The site on this N-end rule aminoacyl transferase C-terminal domain-containing protein, from Bacteria candidate phyla, poses a mixed chemical problem. It consists largely of loops, with phenylalanine and proline rings among polar side chains and backbone groups, so a binder has to cover greasy surface without stranding hydrogen-bond partners. All structures and binding effects here, however plausible, are computed rather than measured.

Target sequence: MSNYYKTDQITLTNLSQESIEEKYSLGYIFTRLGKGVMNQTRSLRIDLSKFELTSENRRILKHNENLMISEGQIPMTFDEYDWEISKLAKEFYETKFGSKTFTTNKARELLTNPFKSNYNYLLTYKSEEKEVGYVITFQTEKILHYAYPFYQIDMINSNLGMGMMLKAILHSKNKDQKYFYLGSATKPEDKYKLQFKGLEWSNGRAWSDNIDELKEIILNNTTREEKKD

Starting minibinder, 82 residues: ETPIEMLEKMYKALQKSKNKEAAKQFLELARLVLNQEMSDEQILKLIKAMVAEFKNSGSADKEFLKLLEEFAKFYEKKIKKQ

A model of the two together, with the target as the first chain:
Amino acid sequence: MSNYYKTDQITLTNLSQESIEEKYSLGYIFTRLGKGVMNQTRSLRIDLSKFELTSENRRILKHNENLMISEGQIPMTFDEYDWEISKLAKEFYETKFGSKTFTTNKARELLTNPFKSNYNYLLTYKSEEKEVGYVITFQTEKILHYAYPFYQIDMINSNLGMGMMLKAILHSKNKDQKYFYLGSATKPEDKYKLQFKGLEWSNGRAWSDNIDELKEIILNNTTREEKKD
Amino acid sequence: ETPIEMLEKMYKALQKSKNKEAAKQFLELARLVLNQEMSDEQILKLIKAMVAEFKNSGSADKEFLKLLEEFAKFYEKKIKKQ
């Protein structure tokens, strides 16, 4: 049986919600590369009609029961924008993925520039009235794309990241959105994205709920890349 | 000159003026134009309402208001040619 995997990059010119939703249904997701730029990738989504909490999900939510989520529209005005948000994004992504992975200028662009950014909502997370994390998202009435989560550096080794994701999934479900998009599954580091009930993945032609097959594909690709040294 | 280019000029003018009210309404206008979900007539009606509001309040920067009036004229000409 073929392990078909289609990739592509486009610049979508019709930015209506229906046009964008159609591309997401074909495995395209928005990027930070420019207005309308989408990559077709091994996209992950949760069918929210099939989502249910596991025992581990409930444990993490209990540990984060004081974590409060709110949603604000972006792009922000110059008055709404706080440079500290972009500083945190840069520090978070550099800590996790290495230097120059995500600049403060790129974060500012995503949050403030309607001509270059594809994203339209920021999720803000507070714990005991202190802002601890954010997620840059794209949303329509039917979908939420959980694009760029980032949070306080001293909490990277906690369960805050999963708590934020679970709260966002429940937020999306409570809004009657249909699909929650988790980005791409290409590397072993993406394995944490594979635990959710209702998860599907795209090969560029169809959506599959065979998660064990996906885990094998991700493992095999890592083995090949390590041998290329 | 395209609608996107005209919007970019207005955006630059607003960054200089730091007018909170104008910036917020501009971002709404820009979103509606860029998303291509409104007719030219609906866009013109919105632009005219913005012009009237900012003239009455006196709060908008002169450069931004001039550019917004030029944008209204652009849509008036575009609709007339249809």

At the start, binder Leu7, Glu8 and Tyr11 in helix 1, with Phe26 and Leu34 in helix 2, gather around target Phe115. Binder Lys18, Lys20, Ala23 and Leu27 meet the target stretch from Pro75 to Asp79.

## Variant 1: p.Asn19Asp

The p.Asn19Asp variant is predicted to engage the target less strongly than the starting design. Binder Asn19, in a loop, only grazes target Phe78. Aspartate keeps no steady contact, and binder Ala23 loses target Thr77. A new negative charge near target Asp79 may be unwelcome, and Asn19 stays.

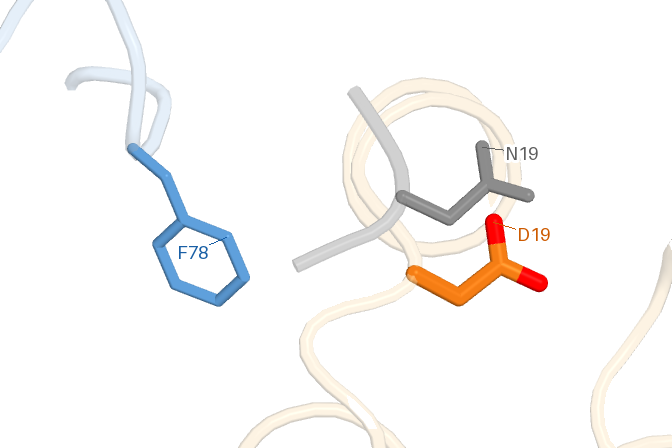
The p.Asn19Asp swap near target Phe78, with the old side chain gray, the new one orange and target residues blue. Only one of the repeated predictions is pictured each time, with dashes for its possible hydrogen bonds; the text counts only contacts that most of the models share.

## Variant 2: p.Leu7Ile/p.Leu27Phe

Computed against the start, p.Leu7Ile/p.Leu27Phe is strongly negative for binding. Binder Leu7 normally rests on target Phe115, while Leu27 spans target Pro75, Thr77 and Pro114. The variant cannot be placed reliably and is dropped. Both swaps remain hydrophobic, which suggests a problem of shape, though either could be responsible.

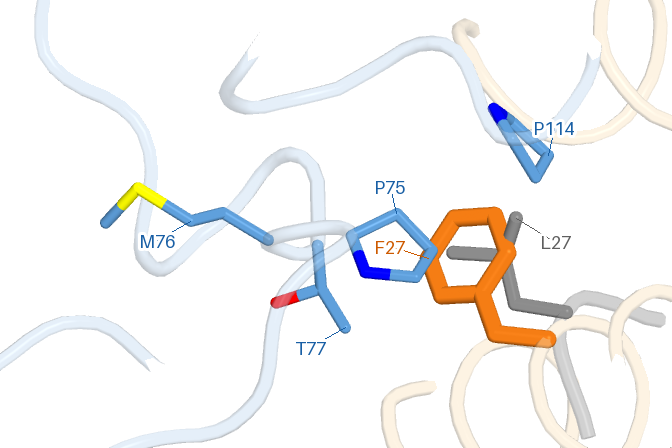
The p.Leu27Phe swap with target Pro75, Met76, Thr77 and Pro114.

## Variant 3: p.Tyr11Glu/p.Lys24Met

For p.Tyr11Glu/p.Lys24Met versus the start, predicted binding is far weaker. Binder Tyr11 hydrogen-bonds to the backbone of target Thr112 and lies against Pro114 and Phe115, whereas binder Lys24, in helix 2, just brushes target Thr77. No dependable bound arrangement emerges. Trading the ring for a charge looks the likelier cause, but neither swap is kept.

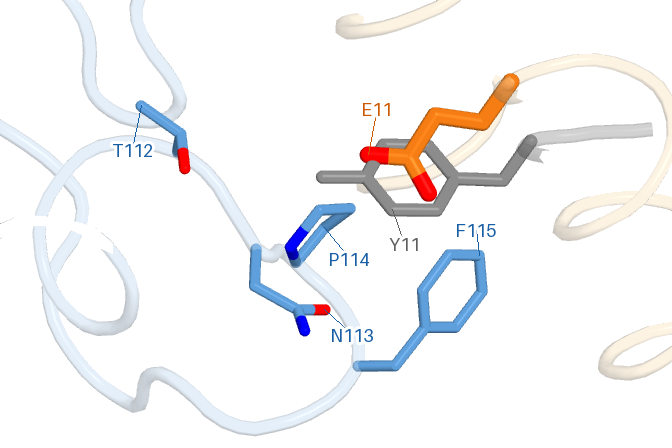
The p.Tyr11Glu swap with target Thr112, Asn113, Pro114 and Phe115.

## Variant 4: p.Tyr11Glu/p.Asn35Gln

The p.Tyr11Glu/p.Asn35Gln variant is modelled as engaging the target much less strongly than the start. Binder Asn35, at the end of helix 2, only skims target Leu15 and Ser16 beforehand, and the new complex is too uncertain to read. Two discarded pairs now share Glu11, which strengthens the suspicion against it without isolating it.

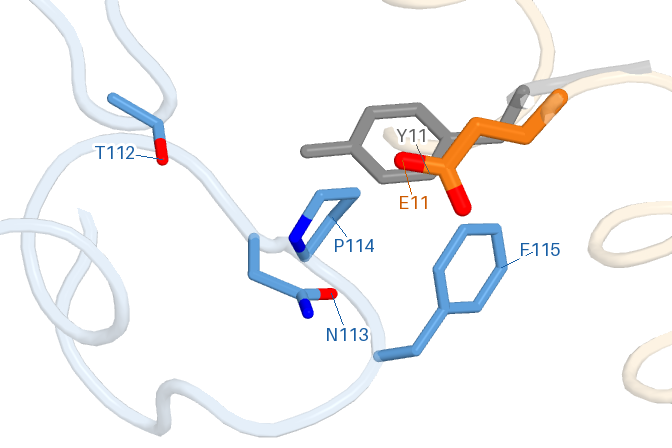
Target Thr112 through Phe115 beside the p.Tyr11Glu swap.

## Variant 5: p.Tyr11Phe

Compared with the start, p.Tyr11Phe computes as negative for binding. The ring still meets target Pro114 and Phe115, and now Asn113, but without the hydroxyl the hydrogen bond to Thr112 disappears. Binder Ala23 also loses target Thr77. Tyrosine stays, its polar tip apparently contributing something that packing alone does not replace.

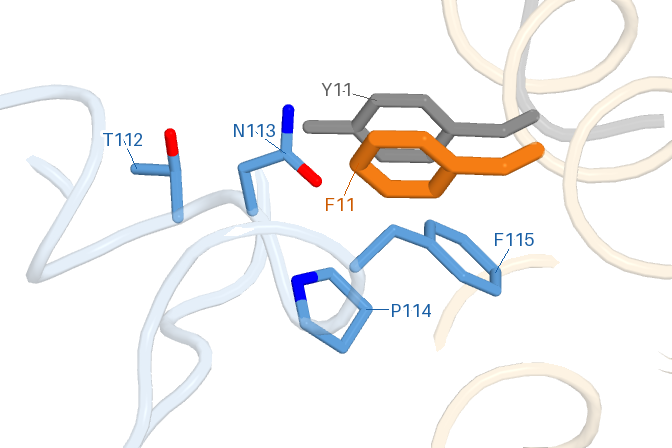
The p.Tyr11Phe swap alongside target Thr112 through Phe115.

## Variant 6: p.Glu8His

For p.Glu8His versus the start, the prediction is weaker binding. Both side chains lean on target Phe115 from helix 1. Elsewhere, binder Asn35 gains a hydrogen bond to target Lys35, while binder Ala23 parts from target Thr77. These mixed changes do not clearly explain the result, and Glu8 is retained.

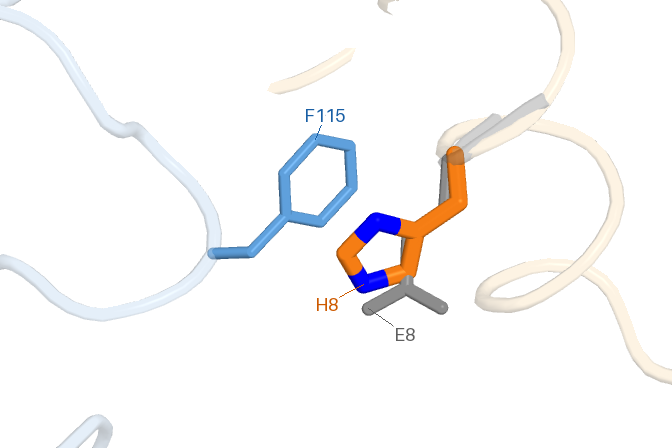
The p.Glu8His swap with target Phe115.

## Variant 7: p.Asn19Phe

The p.Asn19Phe variant is expected to engage the target less strongly than the start. A ring in this binder loop could in principle pair with target Phe78, but it finds no lasting contact, and binder Ala23 again comes off target Thr77. Asparagine stays, perhaps because it suits the loop's shape better than either replacement.

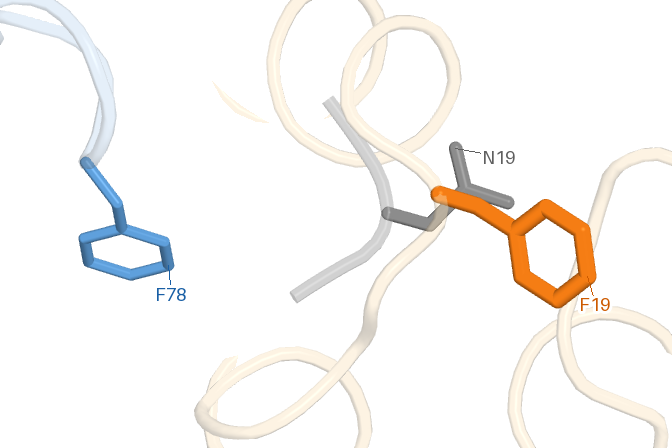
The p.Asn19Phe swap with target Phe78.

## Variant 8: p.Lys18Tyr/p.Leu27Ile

The computed outcome of p.Lys18Tyr/p.Leu27Ile against the start is sharply negative for binding. Binder Lys18 originally reaches from the loop to target Phe78, and binder Leu27 bridges target Pro75, Thr77 and Pro114. The pair yields no trustworthy placement and is discarded. Leucine may fit that bridge especially well, but neither swap at 27 is tested alone.

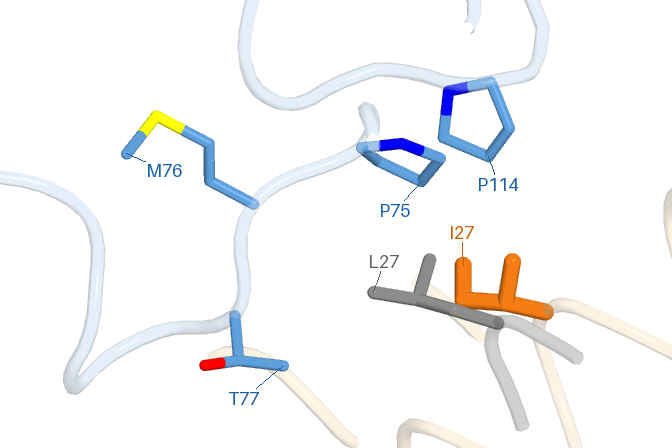
The p.Leu27Ile swap with target Pro75, Met76, Thr77 and Pro114.

## Variant 9: p.Tyr11Asp

With p.Tyr11Asp versus the start, modelled binding is far weaker. No convincing complex remains, and here a single swap is responsible. Aspartate is probably too short to reproduce the bond to target Thr112 and too polar to cover Pro114 and Phe115, so Tyr11 stays.

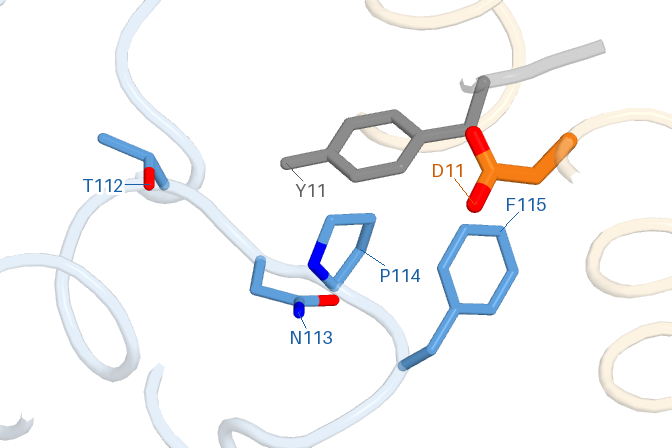
The p.Tyr11Asp swap beside target Thr112 through Phe115.

## Variant 10: p.Glu1Met/p.Phe26Tyr

The p.Glu1Met/p.Phe26Tyr variant is predicted to engage the target far less strongly than the start. Binder Glu1, at the chain's tip, has no regular partner, while binder Phe26 sits against target Phe115. The variant's position is unresolved, and it is dropped. Burying a new hydroxyl at 26 could be costly, though the pairing leaves that unproven.

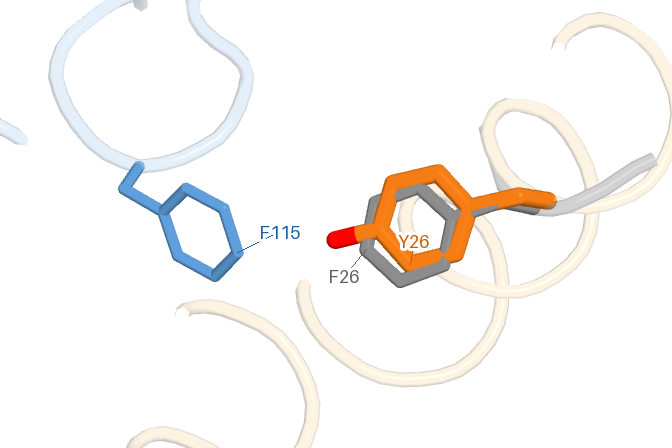
The p.Phe26Tyr swap with target Phe115.

## Variant 11: p.Lys20Phe

Computed against the start, p.Lys20Phe is heavily negative for binding. Binder Lys20, in helix 2, forms a salt bridge with target Asp79. Phenylalanine touches both Phe78 and Asp79 but cannot pair with the charge, and binder Ala23 loses target Thr77. The added packing seems a poor exchange, so the start remains the best design so far.

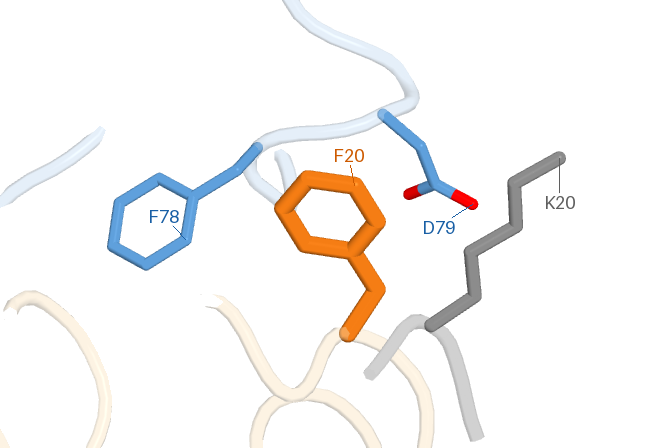
The p.Lys20Phe swap with target Phe78 and Asp79.

## Variant 12: p.Leu34Phe

For p.Leu34Phe versus the start, predicted binding is stronger. Late in helix 2, leucine contacts target Pro114 and Phe115. Phenylalanine keeps Phe115 and exchanges Pro114 for target Lys35, while binder Ile4 also settles onto Phe115. A broad ring plausibly suits the lysine's hydrocarbon stem, and the swap is carried forward.

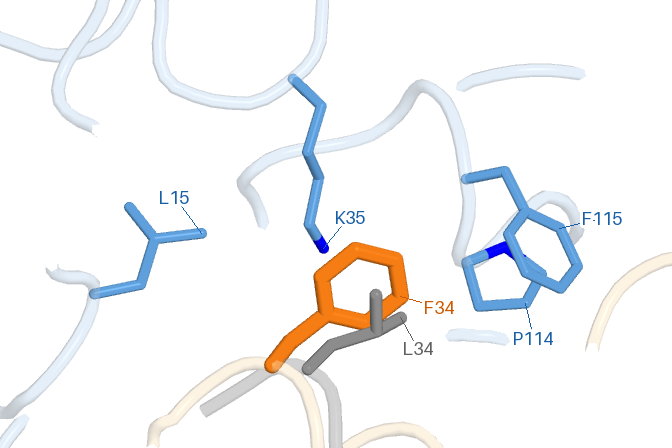
The p.Leu34Phe swap with target Leu15, Lys35, Pro114 and Phe115.

## Variant 13: p.Ala23His/p.Phe34Tyr

The p.Ala23His/p.Phe34Tyr variant is modelled as engaging the target more strongly than the best design so far. In helix 2, His23 preserves alanine's contacts with target Thr77 and Phe78 and adds a hydrogen bond to the Phe78 backbone. Binder Tyr34 keeps target Lys35 and Phe115 and extends to Leu15. Either addition could explain the gain, and both are kept.

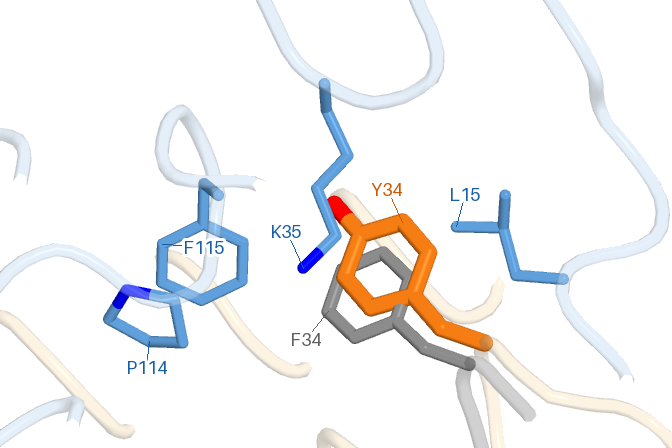
The p.Phe34Tyr swap with target Leu15, Lys35, Pro114 and Phe115.

## Variant 14: p.Ala30Val/p.Asn35Ser

Against the best design so far, p.Ala30Val/p.Asn35Ser computes as positive for binding. Binder Ala30, in helix 2, hardly reaches target Pro114, whereas valine nestles against Pro114 and Phe115. Binder Ser35 retains the backbone-to-backbone hydrogen bond that Asn35 by now makes with target Ser16. Filling a small hydrophobic gap is a tempting explanation, but serine may contribute too. Both go forward.

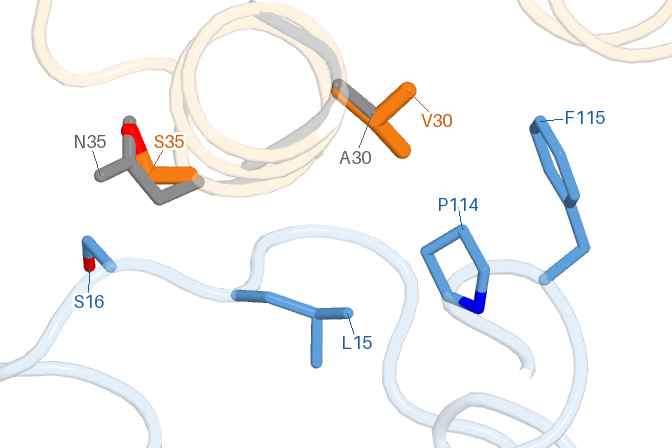
The p.Ala30Val/p.Asn35Ser swaps with target Leu15, Ser16, Pro114 and Phe115.

## Variant 15: p.Tyr34Trp

For p.Tyr34Trp versus the best design so far, expected binding is far weaker. Tryptophan still touches target Leu15 and Lys35, but loses Phe115 and the backbone-to-backbone hydrogen bond that Tyr34 makes with Leu15. Since smaller rings are accommodated, the bulky indole probably displaces this end of the helix. Tyr34 stays.

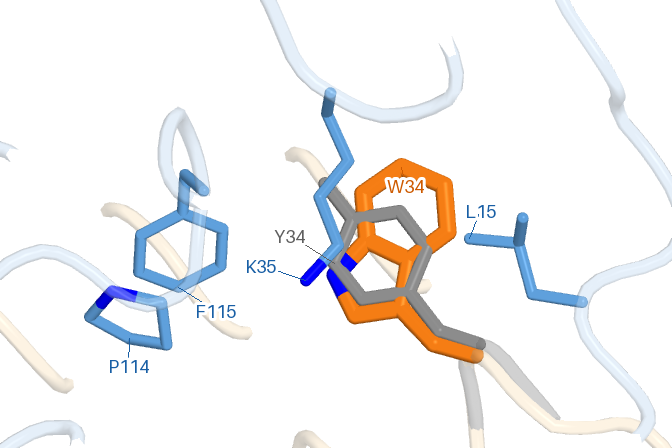
The p.Tyr34Trp swap with target Leu15, Lys35, Pro114 and Phe115.

## What the predictions favor

The overall best is variant 14, carrying p.Ala23His/p.Ala30Val/p.Leu34Tyr/p.Asn35Ser. It is predicted to bind far better than the start, with a confidently modelled interface.

Final sequence: ETPIEMLEKMYKALQKSKNKEAHKQFLELVRLVYSQEMSDEQILKLIKAMVAEFKNSGSADKEFLKLLEEFAKFYEKKIKKQ

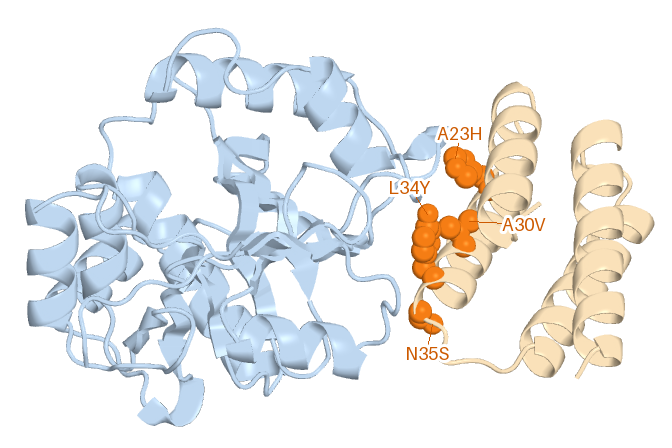
The whole final complex, with the target pale blue, the binder pale orange and side chains that differ from the start as orange spheres.

The predictions favor a close-fitting, mostly hydrophobic collar around target Pro114 and Phe115, built from binder Ile4, Leu7, Glu8, Tyr11, Phe26, Leu27, Val30 and Tyr34. Position 11 does best with tyrosine, which supplies both a ring and a hydroxyl, and position 34 with a single aromatic ring. Around that collar, they favor a positive side chain at binder position 20 near target Asp79, although the final model shows only packing there. They also favor hydrogen bonds to target backbone, as made by binder His23 and residues 34 to 37.

The changes to avoid are acids at 11, tryptophan at 34 and phenylalanine at 20, and less severely phenylalanine at 11, histidine at 8, and aspartate or phenylalanine at 19. Even conservative swaps at 7, 26 and 27 deserve caution, though that evidence comes only from paired changes.